A leucine on one of the target's loops is the landmark of this site, lying where the first and fifth helices of a 93-residue minibinder meet it. The target is an NAD(P)-dependent dehydrogenase of the short-chain alcohol dehydrogenase family, from Burkholderiaceae.

Target sequence: MQKTPLAILTGGSRGIGRDLLRLLLEQMDVLNLSRSAIEPEVTKGAQHQLFHLGCDFVDVSQTTDCLDQWLAEHPSHTVRTFISCAATLDLGWLTKTEALPENFDRAFHINALAPIALSSLIGRLKRFDETGSRVIYVTSSLARPLPALTFAGLGLYSATKSALERLAQVQTREFSLSDRPVKVALVHPGIVATDMQRELRTSELLDGAFTAKTAGLPPYKEGDWDHQPPETAMRTISPRFAAEFLNWIALRDLALLDPYYDFYTSSAFHNDVLQTAR

Starting binder: MVTRRDILEAFNKAMNYGTIESFKRFAELLVEWLEENGMDDHLEALNDAVAESSDGEYEGYEDFLELGEDNEDDAYQLAYAIADFFAENFGDR

Predicted complex (target, then binder):
Amino acid sequence: MQKTPLAILTGGSRGIGRDLLRLLLEQMDVLNLSRSAIEPEVTKGAQHQLFHLGCDFVDVSQTTDCLDQWLAEHPSHTVRTFISCAATLDLGWLTKTEALPENFDRAFHINALAPIALSSLIGRLKRFDETGSRVIYVTSSLARPLPALTFAGLGLYSATKSALERLAQVQTREFSLSDRPVKVALVHPGIVATDMQRELRTSELLDGAFTAKTAGLPPYKEGDWDHQPPETAMRTISPRFAAEFLNWIALRDLALLDPYYDFYTSSAFHNDVLQTAR
Amino acid sequence: MVTRRDILEAFNKAMNYGTIESFKRFAELLVEWLEENGMDDHLEALNDAVAESSDGEYEGYEDFLELGEDNEDDAYQLAYAIADFFAENFGDR
């Protein structure tokens, strides 16, 4: 029986995910899960099929049921990669909000529970490709338990990313004990110039220390990374370049796949991109 | 010669693996880089961060590098102080 490779992507309608969707379609069929539909120009000229499921990740049970049904209707597709780009920024002071229970439920369902539940379902259904498969979670340095990375207004977001990373670590162990091992990669894609990052930098709900620390970061230029003086802050990168990084991870030889990627430290990615651009 | 990228990679590994040995490797690279670039003010601030985190029980990064399995709680406390110093002064955020 001929198997058709599939990439499953969450959050492909905007931001990093939109650019990543285009790159993945050059390589294999893509199933996108997001609330918003994909604009037709994204698929213009694509050589592979795009499938779309309209999903609200707040309703995790419905979302997993939709994926289960879709996979049952497409038995020749085998999942080669699952990439979670969907996320919400839920700015607000824990000590001031009156909507914490609702904000908590929404933030954790979207940012942590849905990605883990979806990828775990694919595993339970044995729908990951036997020849090479991976799960990729986009995460944040804000997940780290350091005072220097602790800011008012970012409590729920930071906590959801910590939860995602911890669940992914446990899931990695569980996959390694299965008869069809799947590799998991946590990815810090860099400081990416997206609408979410813009909202983060301009919100009056955000800690002034965060705003001061990130104000005026220059755009990333290829090569600047290697010549930065010791005190130079990290540079922002384009959503397209972040998508190229994620696409590279999604297609990487499984034997070379690391459990953790950071855009700024991934020498192999930067070398590969420069070599292929020649 | 140690680059900022080398230190960031070691920092990321230490934060992901969580072992005292990985934090010691990170600290060694950080100190080597600060020394190679003549960053004496940052070295002093690093030692101050270690001392502050321990209420003066430890004086600086060299004490962290010397802690063994008999002092695991202290070792982790100092490891996180050094990691926080890096994130504050040189991290991607």

All structures here, and all verdicts on whether an edit helps, hurts or preserves binding, are computed rather than measured. Each round edits the parent, meaning the best design so far.

## Round 1: N16Y

Binder N16, in helix 1, rests against target Y260. What does N16Y do?

Prediction: The modelled interaction gets stronger, and N16Y is carried forward. Y16 keeps Y260, reaches target Q169, L186 and P259, and hydrogen-bonds to Q169 through its backbone. The ring probably covers a largely nonpolar patch that asparagine cannot span.

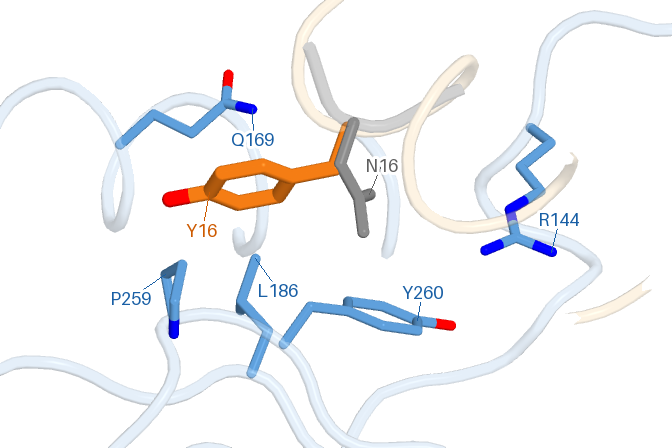
N16Y near target Q169, L186, P259 and Y260, with the old side chain gray, the new one orange and target residues blue. Dashes in these pictures mark polar contacts in a single prediction; the text goes by what most predictions agree on, which may be fewer bonds.

## Round 2: D84L

Binder D84, in helix 5, touches target P147 and hydrogen-bonds to the backbone of A148. How does D84L fare?

Prediction: It underperforms badly in silico, and the parent stands. The binder can no longer be placed reliably on the target. Leucine's side chain cannot hydrogen-bond, so an anchor to this loop is probably lost.

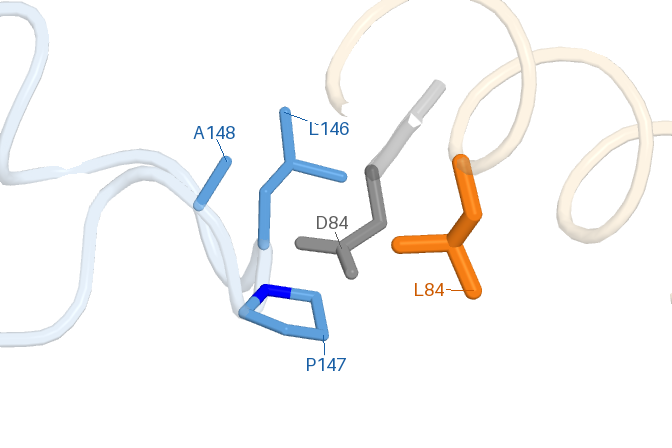
D84L beside target L146, P147 and A148.

## Round 3: R5L

In helix 1, binder R5 lies against target W225 and T265 and hydrogen-bonds to the backbones of W225 and Y264. What follows from R5L?

Prediction: Predicted binding is weaker, so R5 stays. L5 only grazes target W225, A233, Y264 and T265. Binder Y80 also loses target L146, and binder D92 its hydrogen bond to H188. Leucine seems to lack the reach and hydrogen-bond donors this spot favors.

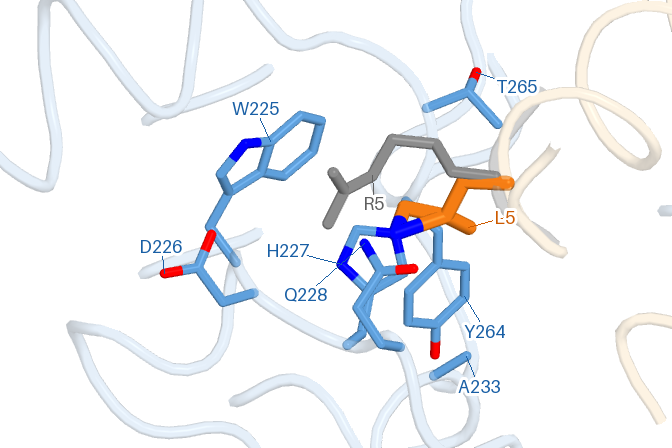
R5L with target W225, A233, Y264 and T265.

## Round 4: D84F

D84F puts an aromatic ring where the binder's aspartate meets target P147 and the A148 backbone. How does the complex respond?

Prediction: The modelled interaction gets far weaker, and the edit is dropped. No dependable bound arrangement emerges. That both leucine and phenylalanine fare so poorly suggests a need for a small hydrogen-bond acceptor.

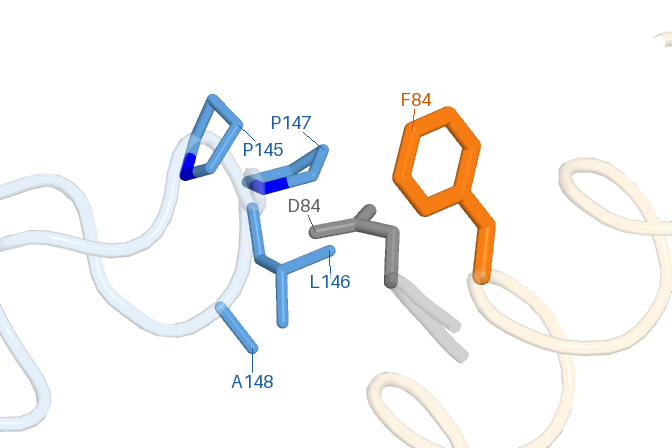
D84F beside target P145, L146, P147 and A148.

## Round 5: D92E/R93L

In the binder's terminal loop, D92 hydrogen-bonds to target H188 and touches M234, while R93 leans on target F210 and K213. What comes of D92E/R93L?

Prediction: The pair outperforms the parent in silico, and both edits are kept. E92 touches target A233. L93 nestles among target F151, I191, F210 and K213, its backbone hydrogen-bonding to S141 and H188. Leucine plausibly suits this mostly hydrophobic pocket better than arginine, though this round alone cannot separate the edits.

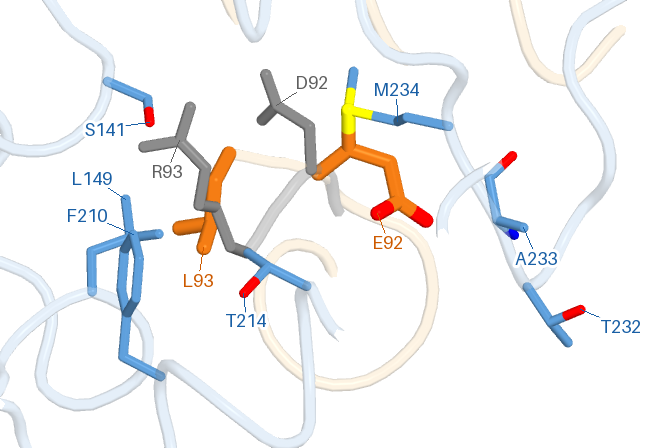
D92E/R93L with target S141, F210, A233 and M234.

## Round 6: R5H/E92F

Binder R5 now contacts target W225, Q228 and T265 and hydrogen-bonds to the W225 backbone, while binder E92 touches A233. Does R5H/E92F help or hurt?

Prediction: Predicted binding is weaker, and neither edit is kept. H5 retains W225 and T265 but loses Q228 and bonds to the T265 backbone instead. F92 meets target M234 and K213, and binder L93 loses K213. Either the shorter histidine or the bulky phenylalanine could be responsible.

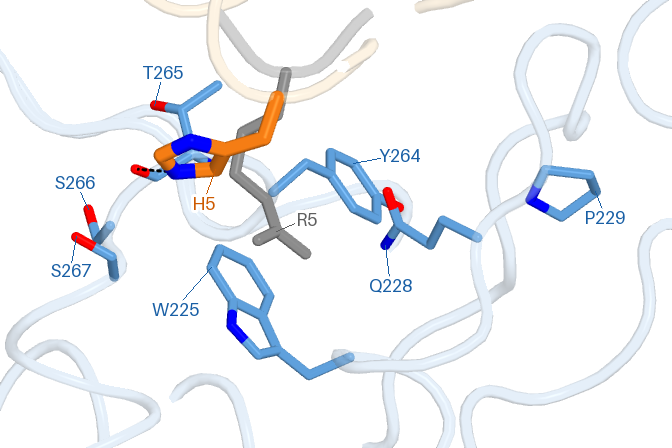
R5H near target W225, Q228 and T265.

## Round 7: E9M/A87Q

Binder E9, in helix 1, touches target T265, and binder A87, in helix 5, just brushes L146, A148, L149 and K213. What is the effect of E9M/A87Q?

Prediction: The modelled interaction is about the same, so the parent remains. M9 still touches T265, and Q87 settles against L146, A148 and L149. Binder R4 gains target A233, while binder A83 loses L146. Gains and losses may cancel, or both positions may be tolerant.

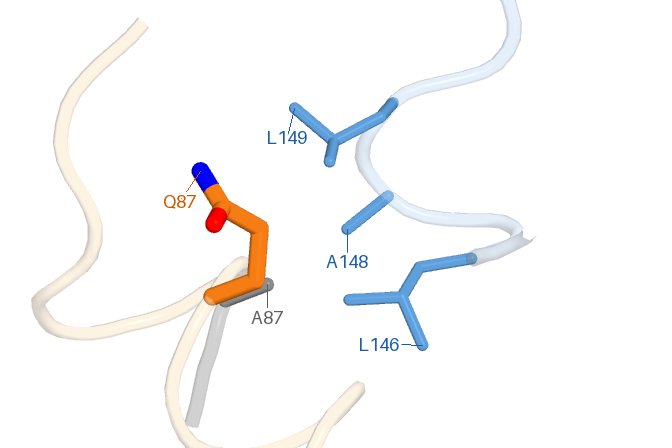
A87Q beside target L146, A148 and L149.

## Round 8: A83L/L93F

Binder A83, in helix 5, touches the landmark leucine, target L146, and binder L93 occupies the pocket lined by F151, I191 and F210. What happens when A83L/L93F enlarges both?

Prediction: This variant underperforms in silico and is set aside. L83 still touches L146. F93 gains target L149 but loses F210 and the backbone hydrogen bonds to S141 and H188. The ring may be too large to seat the tail, although A83L could also contribute.

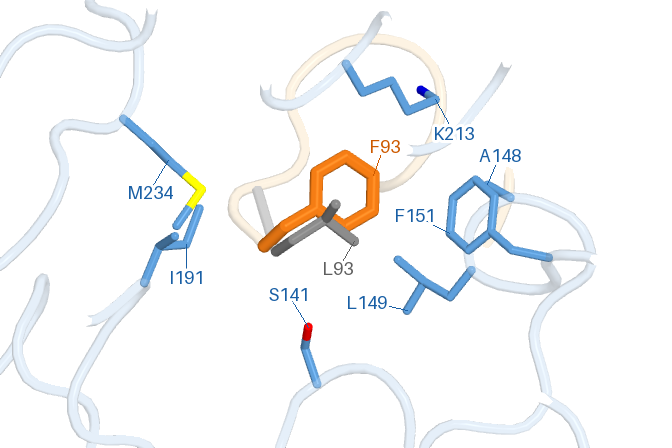
L93F among target S141, L149, F151, I191 and K213.

## Round 9: A83M/E92F

Binder A83 sits against target L146, and binder E92 against A233. How does A83M/E92F compare with the parent?

Prediction: The modelled interaction gets weaker, leaving the parent in place. M83 keeps L146, F92 moves to target R144, and binder L93 again loses target K213. Both variants with F92 fall behind, as do both with a larger residue at 83. Bulk is a suspect at each position, but neither is isolated.

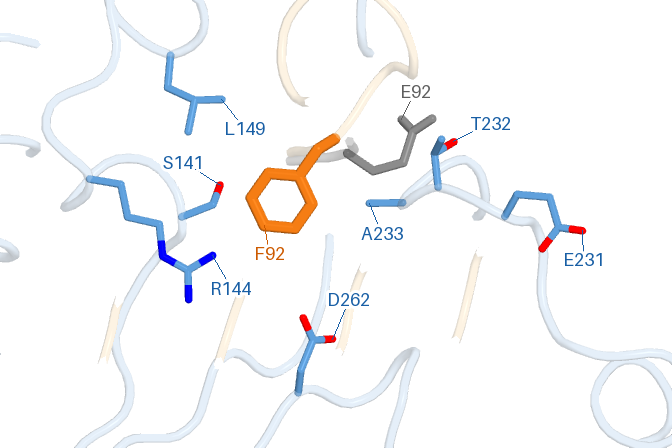
E92F with target R144, A233 and D262.

## Round 10: L8F

Binder L8, in helix 1, rests on target T265. What does the larger side chain of L8F bring?

Prediction: Predicted binding is weaker, so L8 is retained. F8 touches target Y264 as well as T265, while binder E88 loses its salt bridge to K213. The ring may shift the binder's seating, but the contacts do not clearly explain the result.

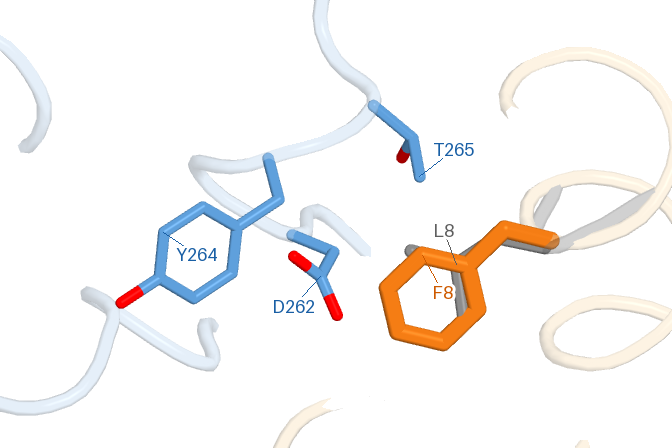
L8F near target D262, Y264 and T265.

## Round 11: L93S

Binder L93 contacts target F151, I191, F210 and K213, with backbone hydrogen bonds to S141 and H188. Where does L93S leave the design?

Prediction: It underperforms in silico and is not kept. Of those contacts, S93 holds only the bond to S141. Serine is probably too small and polar to fill the pocket.

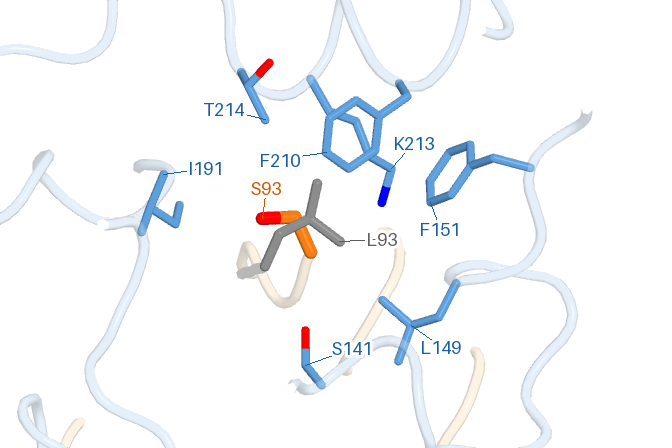
L93S among target S141, F151, I191, F210 and K213.

## Round 12: R4H

Early in helix 1, binder R4 skims target P229, P230, T232 and A233. Does R4H make a difference?

Prediction: Predicted binding is essentially unchanged, and the parent keeps R4. H4 makes similarly glancing contact with target Q228, P229, P230 and A233, so neither side chain appears to contribute much.

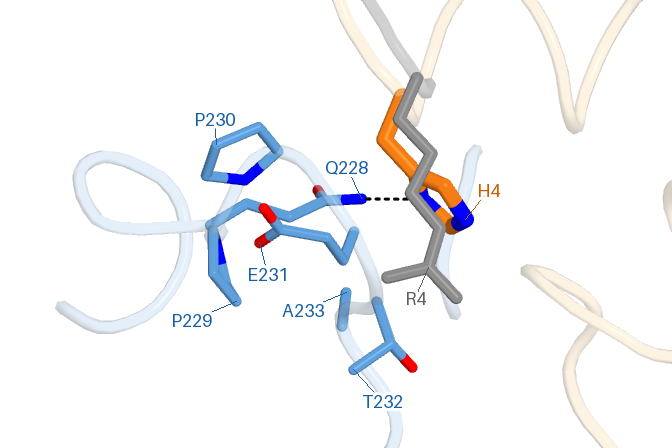
R4H beside target Q228, P229, P230 and A233.

## Round 13: E92D

Binder E92 touches target A233. What happens when E92D restores the starting aspartate?

Prediction: The variant performs about as well as the parent in silico, and E92 stays. D92 contacts target M234 and Y264 instead. The acids seem interchangeable, which points to R93L as the source of the gain in round 5.

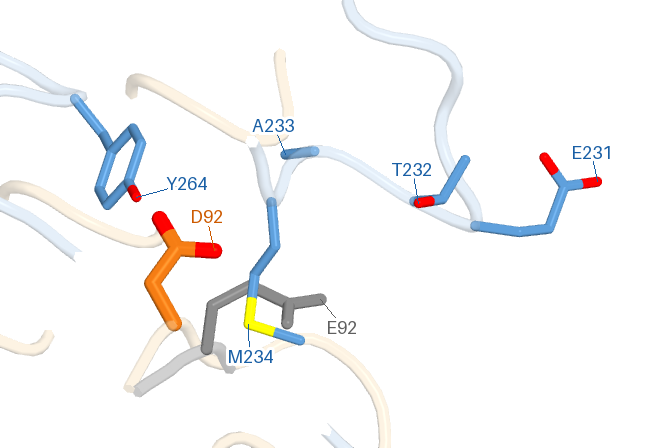
E92D with target A233, M234 and Y264.

## Round 14: E92V

E92V replaces the binder's glutamate, which lies against target A233, with a short, branched, uncharged residue. How does it fare?

Prediction: Predicted binding is stronger, and E92V is carried forward. The V92 backbone hydrogen-bonds to target K213, and binder F11 gains R144. Binder E88 loses its salt bridge to K213, and binder L93 loses F151. Valine may restrict the tail to a favorable shape, since its own new contact is through the backbone.

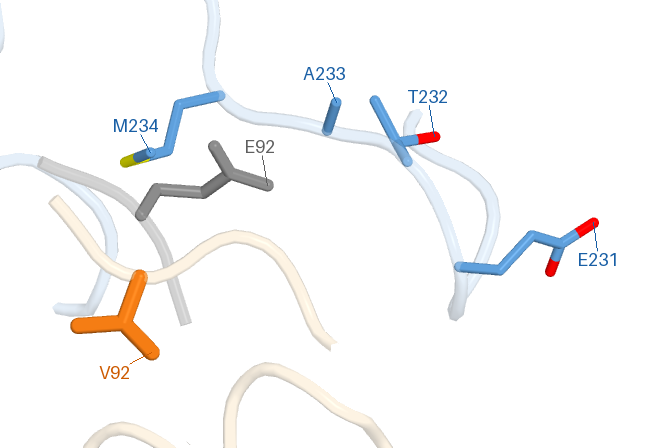
E92V near target E231, T232, A233 and M234.

## What this target wants

The best design overall is N16Y/D92V/R93L relative to the start, which it far outperforms in silico.

Final binder: MVTRRDILEAFNKAMYYGTIESFKRFAELLVEWLEENGMDDHLEALNDAVAESSDGEYEGYEDFLELGEDNEDDAYQLAYAIADFFAENFGVL

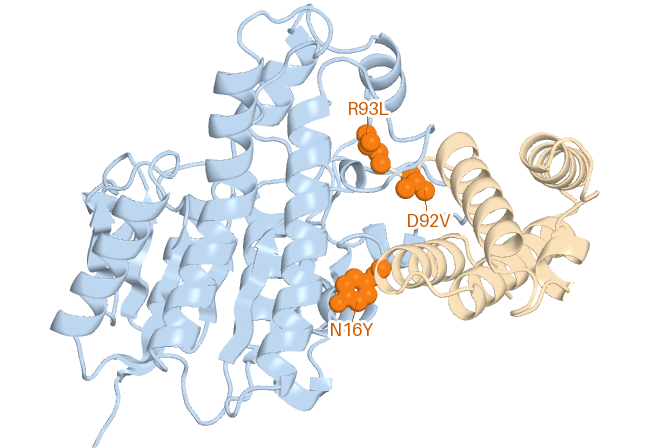
The final complex, with the target pale blue, the binder pale orange and the side chains of N16Y/D92V/R93L as orange spheres.

Along binder helix 1, the predictions favor an aromatic residue at 16 to cover target L186, P259 and Y260, and a long hydrogen-bond donor at 5 to reach the W225 backbone. Between them, binder F11 and M15 lie against target R144 and L146, and binder N12 hydrogen-bonds to R144 and D262, though no edit tests these positions.

In helix 5, they favor aspartate at 84, bonded to the backbone of target A148. In the tail, they favor a compact valine at 92 and leucine at 93, whose side chain meets target I191 and F210 while its backbone bonds to S141 and H188. Binder positions 4, 9 and 87 appear tolerant of the edits tried.

Above all, the predictions argue against hydrophobic replacements at 84. They also disfavor leucine at 5, phenylalanine at 8 and serine at 93. Histidine at 5, larger residues at 83 and phenylalanine at 92 or 93 deserve caution, though that evidence comes only from paired edits.